Side-chain preferences of a minibinder against a type VI secretion protein

The starting design is an 88-residue minibinder whose strands lie against the strands and adjoining loops of a type VI secretion protein from Betaproteobacteria. All structures and binding outcomes here are computed, not measured.

Target sequence: MQVLALCLAVGGCSMFKPSIKLSSVSFSVASQANDDTPIPIDLVVVDDEELLKKLLALPASQWFEQRAQLQRDFPQALYVWSKELVPGQRLDVADAPVKGRRGAVVLVYAGYSSPGMHRLRLDQQKNVILYLDSQDVRWVSGD

Starting design: MKREEILLKESRKKLGKKAKGVYIVDGDDANLFVTYKKKGKRYTAVFNLSGVSEEEVEKNADKIVEEAKEKLKKSRFVEIDVAEVIAQ

Computed backbone of the complex, before any changes:
């Protein structure tokens, strides 16, 4: 009788995490947003509670400054999708590059020149519409 | 009736009875975002109302939303420059 077959990991069965709800993101940029200067946009997937706490304390400028090091420090808990939007631009991302990832929070950072958090949490909605106004990113709609 | 309300009412008539509107003003920019579902798909029209009077919208609501309807045949996220449509 093989006692060795007994030790299947009981703790391993608790690793199921739900898929991220976010499927699409649409952006609408005001005609002279950010003093008529392009705005870097990061969609950030965070799968670590301590990292999330850190990111929720970061203004956008510090996120963009630190993101390379944070990606090196948390290579399996941090995923970043980057885009640059110009004033007056409309962009529909019909298949958000974060779709289907599991157990994670999704943030957007908008790289405005002005100080501020310039950050929203997106993962609780399936389809999100964002407006980049003159000095900040705003929530328009989500379902 | 306000410009955005006129267009939302016309949008409910032409696009979807349960269309929802979000109106955003930022300095000189005024935009009405209209979203609706049709056959399981979500559609959005962005009406740029900057510099357009209530009277102009009232007189042209049918034309404005019809332009949106035509663009929505080819894309699920469209922008309508209301002043441009009125000038046509």
């Amino acid at each position: 009788m093989q006692v060795l077959a007994l030790c299947l990991a009981v703790g391993g069965c608790s690793m199921f995490k739900p898929s991220i709800k976010l499927s699409s993101v649409s952006f609408s940029v005001a005609s002279q947003a950010n003093d008529d200067t392009p705005i870097p946009i990061d969609l950030v997937v965070v799968d670590d509670e301590e990292l999330l706490k850190k990111l929720l304390a970061l203004p956008a400028s510090q996120w963009f400054e630190q993101r390379a090091q944070l990606q090196r420090d948390f290579p399996q808990a941090l995923y970043v999708w980057s885009k640059e939007l110009v004033p007056g631009q409309r962009l529909d991302v019909a298949d958000a590059p974060v779709k289907g990832r599991r157990g994670a929070v999704v943030l957007v950072y908008a790289g405005y020149s002005s100080p501020g958090m310039h950050r929203l949490r997106l993962d609780q909605q399936k389809n999100v519409i964002l407006y980049l106004d003159s000095q900040d990113v705003r929530w328009v709609s989500g379902d | 009736m306000k410009r955005e309300e006129i267009l939302l009412k016309e949008s409910r008539k032409k696009l979807g009875k349960k269309a929802k509107g979000v109106y955003i003003v930022d300095g000189d920019d005024a935009n009405l975002f209209v979203t609706y579902k049709k056959k399981g798909k979500r559609y959005t029209a962005v009406f740029n109302l900057s510099g357009v009077s209530e009277e102009e919208v009232e007189k042209n609501a049918d034309k404005i939303v019809e332009e949106a309807k035509e663009k929505l045949k080819k894309s699920r996220f469209v922008e309508i420059d209301v002043a441009e449509v009125i000038a046509q």

The binder's Phe33 rests on target Ser28, Ile129, Tyr131 and Val140, a patch it shares with Val22, Ile24 and Thr44. Asp26 and Asp29 hydrogen-bond to target loops, while Phe77 and Glu79 meet target Arg90. Throughout, residues belong to the binder unless assigned to the target.

The first step puts glutamate in place of Asp29, which hydrogen-bonds to target Ser31, and isoleucine in place of Val46, which grazes target Arg90. Predicted binding improves greatly, and this variant becomes the parent sequence, on which further mutations are made. Glu29 keeps the hydrogen bonds and reaches target Ala30, Ile46 also brushes target Ser28, and Arg76 gains a salt bridge to target Asp92. Longer reach may help, though neither mutation can be credited alone.

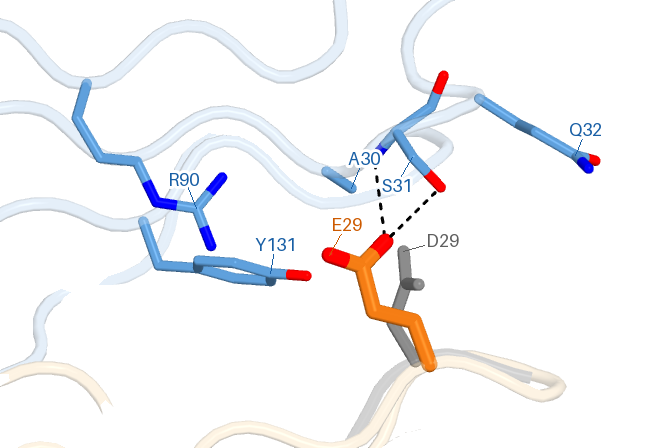
Glutamate (orange) in place of Asp29 (gray), with target Ala30, Ser31, Gln32, Arg90 and Tyr131 in blue. Throughout, dashed lines are the polar contacts of just the one model drawn; the description keeps to bonds found in a majority of the models.

Loop residue Arg76 forms that bridge and hydrogen-bonds to target Ser24. For isoleucine in its place, the prediction is that binding is sharply down. Isoleucine merely skims target Asp92, and probably costs the interface both a charge and a hydrogen-bond donor.

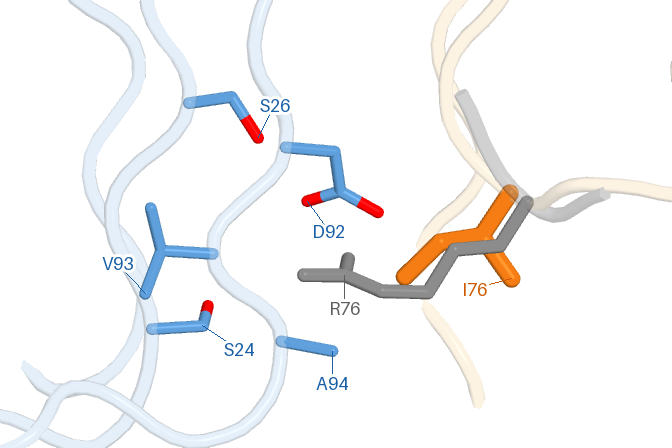
Isoleucine in place of Arg76, with target Ser24, Asp92 and Ala94.

With glutamine in place of Arg42, a third-strand residue salt-bridged to target Asp143, the binder is predicted to be tighter, and the mutation is kept. Gln42 gives up the bridge and lies against target Asn127, which may suit a shorter, neutral amide.

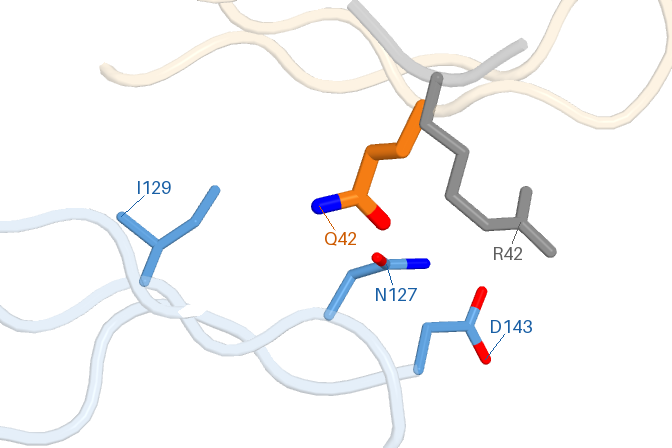
Glutamine in place of Arg42, with target Asn127, Ile129 and Asp143.

Consider methionine in place of Thr44, which meets target Ile129 from the same strand. Modelled binding worsens greatly. Methionine retains that contact, but Phe33 parts from target Ser28 and Ile129, and Gln42 from target Asn127, suggesting that the longer chain crowds its neighbours.

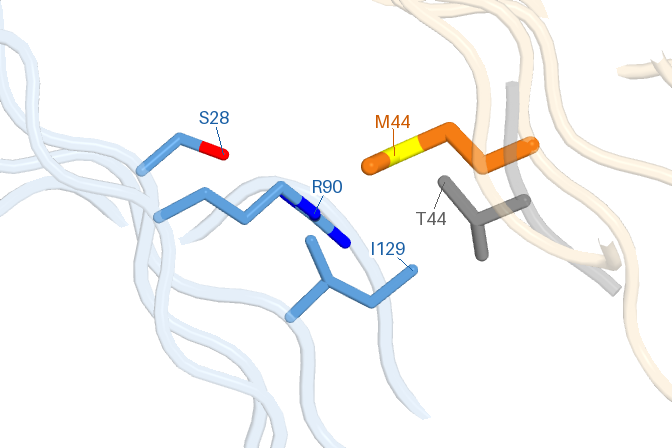
Methionine in place of Thr44, with target Ser28, Arg90 and Ile129.

Asn31, on the second strand, only brushes target Arg90 and Tyr131. For leucine in its place, computed binding is up, and the mutation joins the parent sequence. Leucine settles against the tyrosine, whose ring plausibly favors a nonpolar partner. Asp26 and Glu29 shed some loop contacts but hydrogen-bond to that tyrosine, and Glu29 pairs with target Arg90.

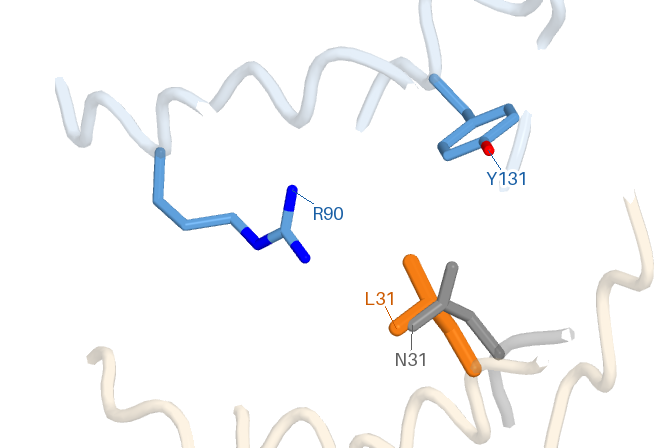
Leucine in place of Asn31, with target Arg90 and Tyr131.

With lysine in place of Glu4, a first-helix residue lacking steady target contact, the binder is expected to be on par with the parent sequence, which is retained. Lysine finds no partner either, so the charge reversal probably goes unfelt.

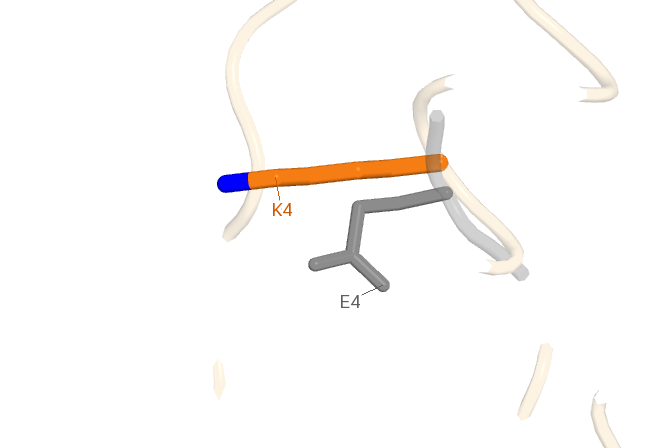
Lysine in place of Glu4, with no target residue close enough to draw.

Consider next glutamate in place of Asp62, on the second helix and also off the interface. Predicted binding is essentially unchanged, and the mutation is not kept. Glutamate preserves the charge and likewise stays clear of the target.

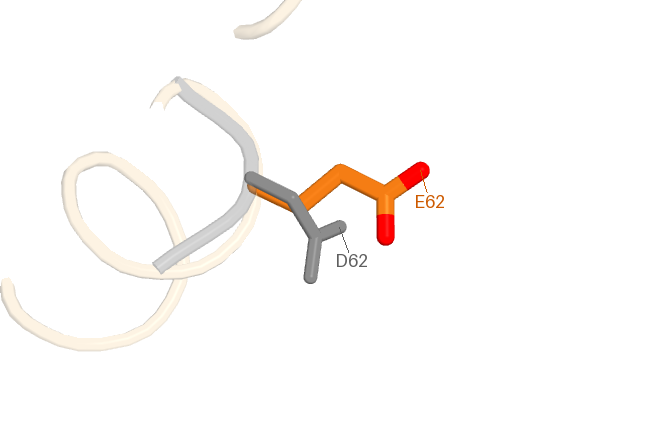
Glutamate in place of Asp62, with no target residue in range.

Phe77, on the fourth strand, lies across target Ser26 and Asp92. For glutamate in its place, the prediction is that binding is down. Glu77 hydrogen-bonds to the serine but brings a negative charge beside the aspartate, so repulsion and loss of the ring may both contribute.

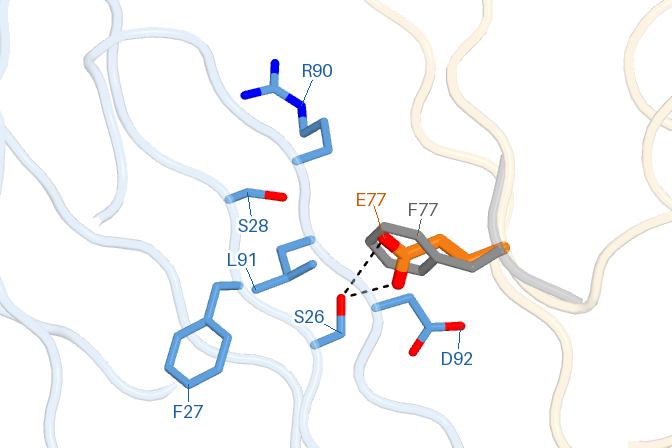
Glutamate in place of Phe77, with target Ser26, Arg90 and Asp92.

The next step combines leucine in place of Arg76, which engages target Ser24, Asp92 and Ala94, with glutamine in place of Glu79, which is salt-bridged to target Arg90. The binder is predicted to be much looser. Leu76 has no steady contact, and although Gln79 hydrogen-bonds to target Arg90, that arginine loses its bridges to both positions 79 and 29. Lost charge pairing is the likely cause, with each mutation's share unresolved.

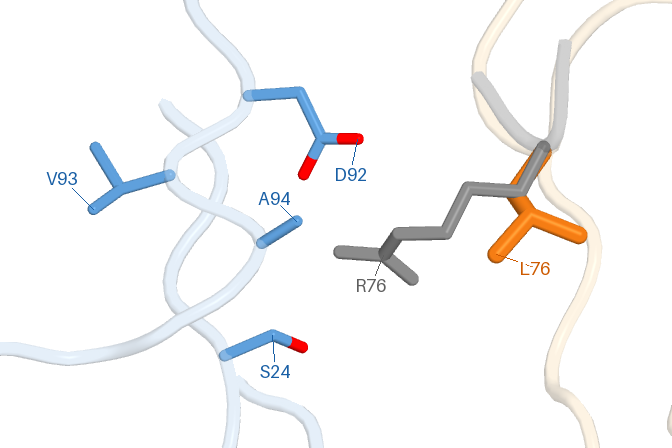
Leucine in place of Arg76, with target Ser24, Asp92 and Ala94.

Consider tryptophan in place of Phe33, the second-strand ring on target Ser28, Ile129, Tyr131 and Val140. Modelled binding worsens greatly. Tryptophan reaches target Ser26 but leaves the tyrosine and valine, while Asp26 releases target Ser134 and Thr44 leaves target Ile129. The larger ring seems to unseat the surrounding interface.

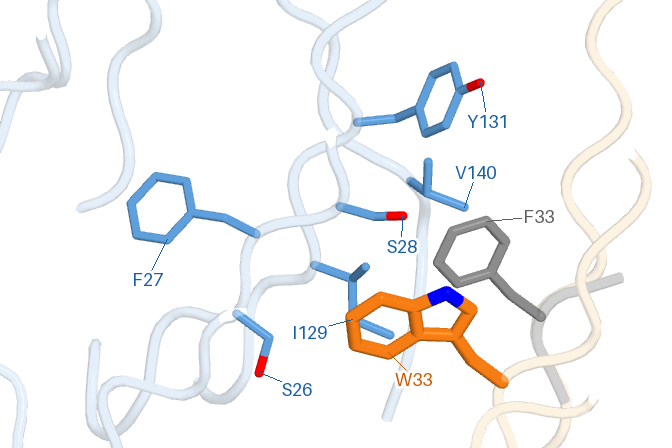
Tryptophan in place of Phe33, with target Ser26, Ser28, Ile129, Tyr131 and Val140.

Another step puts aspartate in place of Thr44, against target Ile129, and lysine in place of Phe77, against target Ser26 and Asp92. Computed binding is far down. Asp44 still meets the isoleucine, Lys77 only hydrogen-bonds to the serine, and Asp26, Glu29 and Arg76 each lose polar contact. Either a charge beside a nonpolar residue or the missing ring could be responsible.

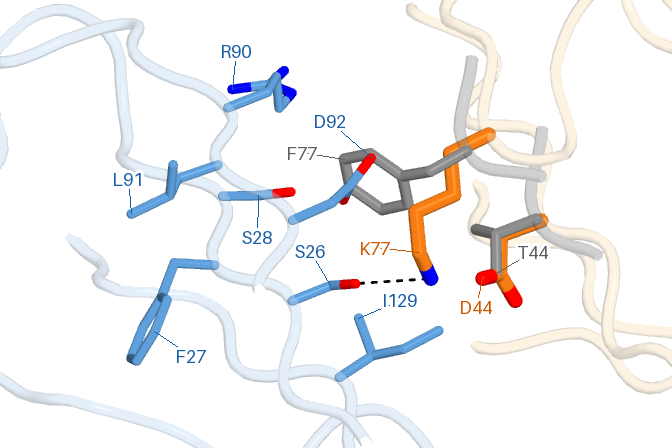
Aspartate in place of Thr44 and lysine in place of Phe77, with target Ser26, Asp92 and Ile129.

Glu29 pairs with target Arg90 and hydrogen-bonds to target Tyr131 and the backbone of target Ser31. With phenylalanine in its place, the binder is expected to be much looser than the parent sequence. The ring simply leans on the serine, presumably a poor exchange for that polar network.

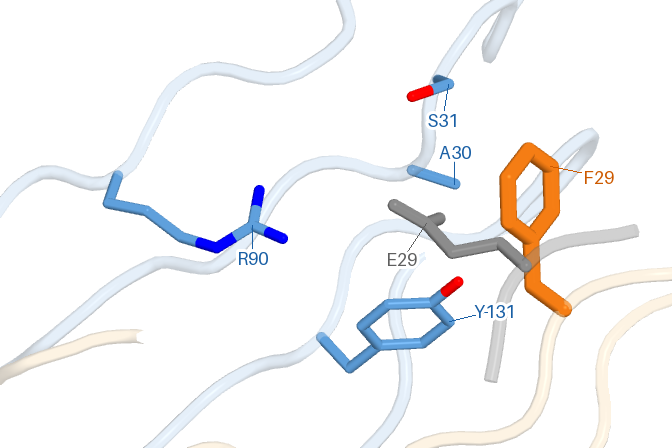
Phenylalanine in place of Glu29, with target Ser31, Arg90 and Tyr131.

Consider serine in place of Lys37, the second-strand salt-bridge partner of target Asp143, together with asparagine in place of Phe77, over target Ser26 and Asp92. Predicted binding worsens greatly. Ser37 has no steady contact, and Asn77 hydrogen-bonds to target Asp92 while Arg76 loses its bonds to target Ser24 and Asp92. Broken bridges and reduced packing may both matter.

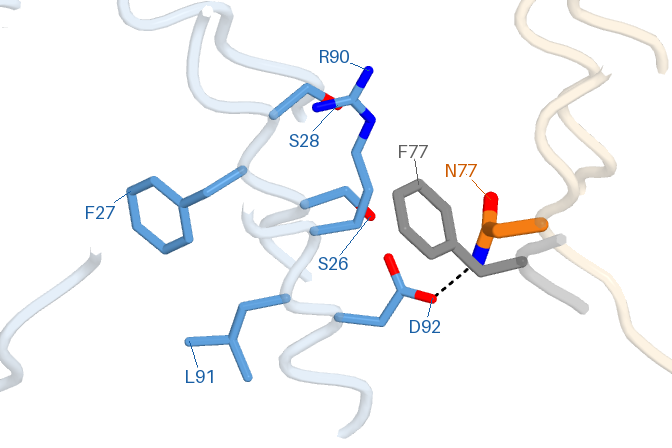
Asparagine in place of Phe77, with target Ser26, Arg90 and Asp92.

For histidine alone in place of Phe77, again over target Ser26 and Asp92, computed binding is sharply down. Histidine hydrogen-bonds to the serine and touches the aspartate, yet Arg76 loses its hydrogen bond and salt bridge. The phenyl ring may therefore help position the adjacent arginine.

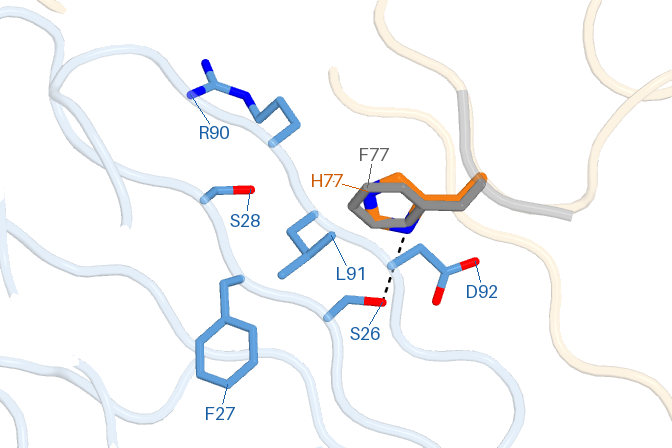
Histidine in place of Phe77, with target Ser26, Arg90 and Asp92.

With threonine in place of Ile46, which grazes target Ser28 and Arg90 from the third strand, the binder is predicted to be looser. Threonine makes no steady contact. Nonpolar bulk may matter here, but such faint contacts do not fully explain the result.

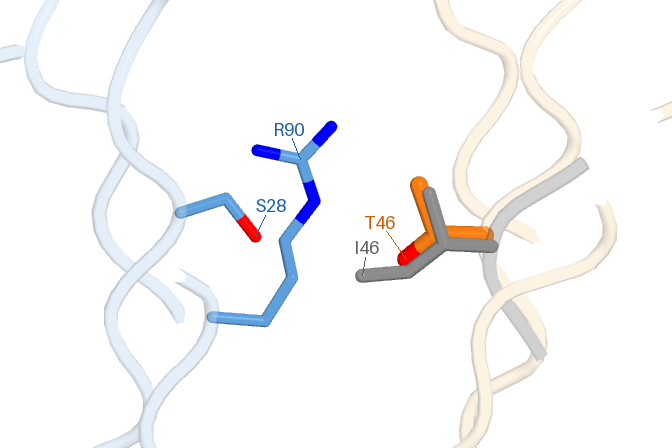
Threonine in place of Ile46, with target Ser28 and Arg90.

Consider valine in place of Ile24, on the first strand against target Tyr131, with aspartate in place of Glu29, which links target Ser31, Arg90 and Tyr131. Modelled binding stays about the same, and the parent sequence stands. Both residues still contact the tyrosine, and Asp29 loses the salt bridge but adds a hydrogen bond to the serine, which may compensate.

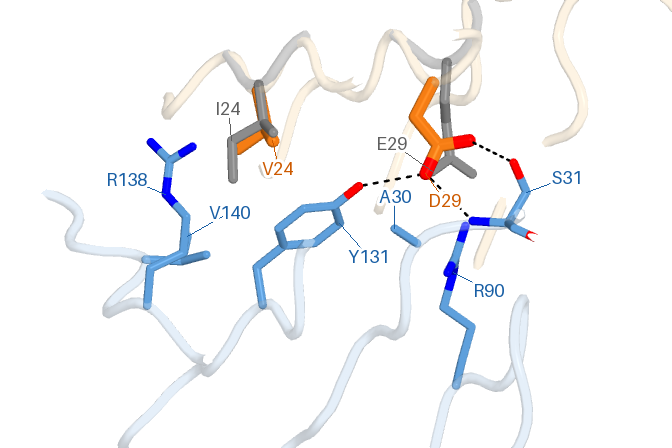
Valine in place of Ile24 and aspartate in place of Glu29, with target Ser31, Arg90 and Tyr131.

For glycine in place of Gln42, which lies against target Asn127, the prediction is that binding is down. Glycine loses that contact, and its flexibility may also unsettle the strand.

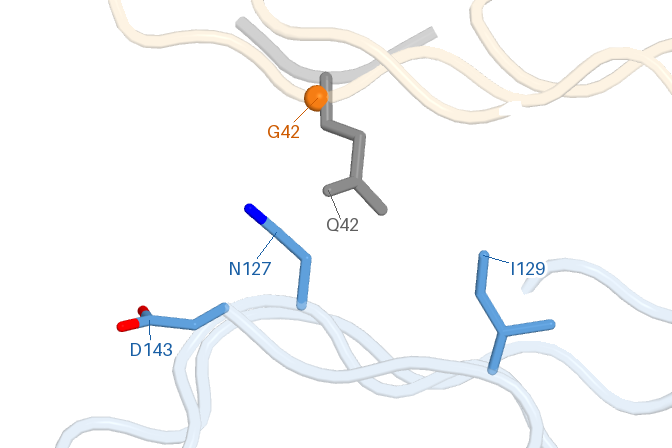
Glycine in place of Gln42, with target Asn127, Ile129 and Asp143.

The best design carries Glu29, Leu31, Gln42 and Ile46. It is predicted to bind far better than the starting design, and its interface is modelled with confidence.

Final design: MKREEILLKESRKKLGKKAKGVYIVDGDEALLFVTYKKKGKQYTAIFNLSGVSEEEVEKNADKIVEEAKEKLKKSRFVEIDVAEVIAQ

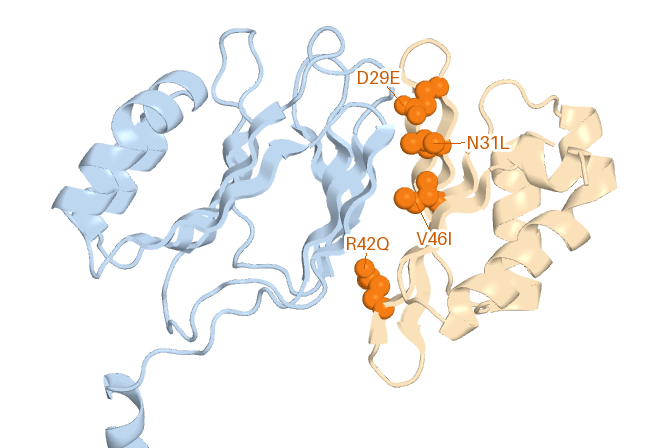
The final complex, with the target pale blue, the binder pale orange and side chains that differ from the start as orange spheres.

The predictions favor a closely fitted patch over target Ile129, Tyr131 and Val140, with phenylalanine at binder position 33, leucine at 31 and compact threonine at 44. They prefer isoleucine to threonine at 46, and glutamine to arginine or glycine at 42. Around this patch they favor an acidic residue at 29, and Arg76 beside Phe77 to engage target Asp92. The salt bridges from Glu79 to target Arg90 and Lys37 to target Asp143 appear worth keeping, though neither residue is tested alone. They disfavor extra bulk at 33 or 44, nonpolar residues at 29 or 76, and polar or charged replacements for Phe77.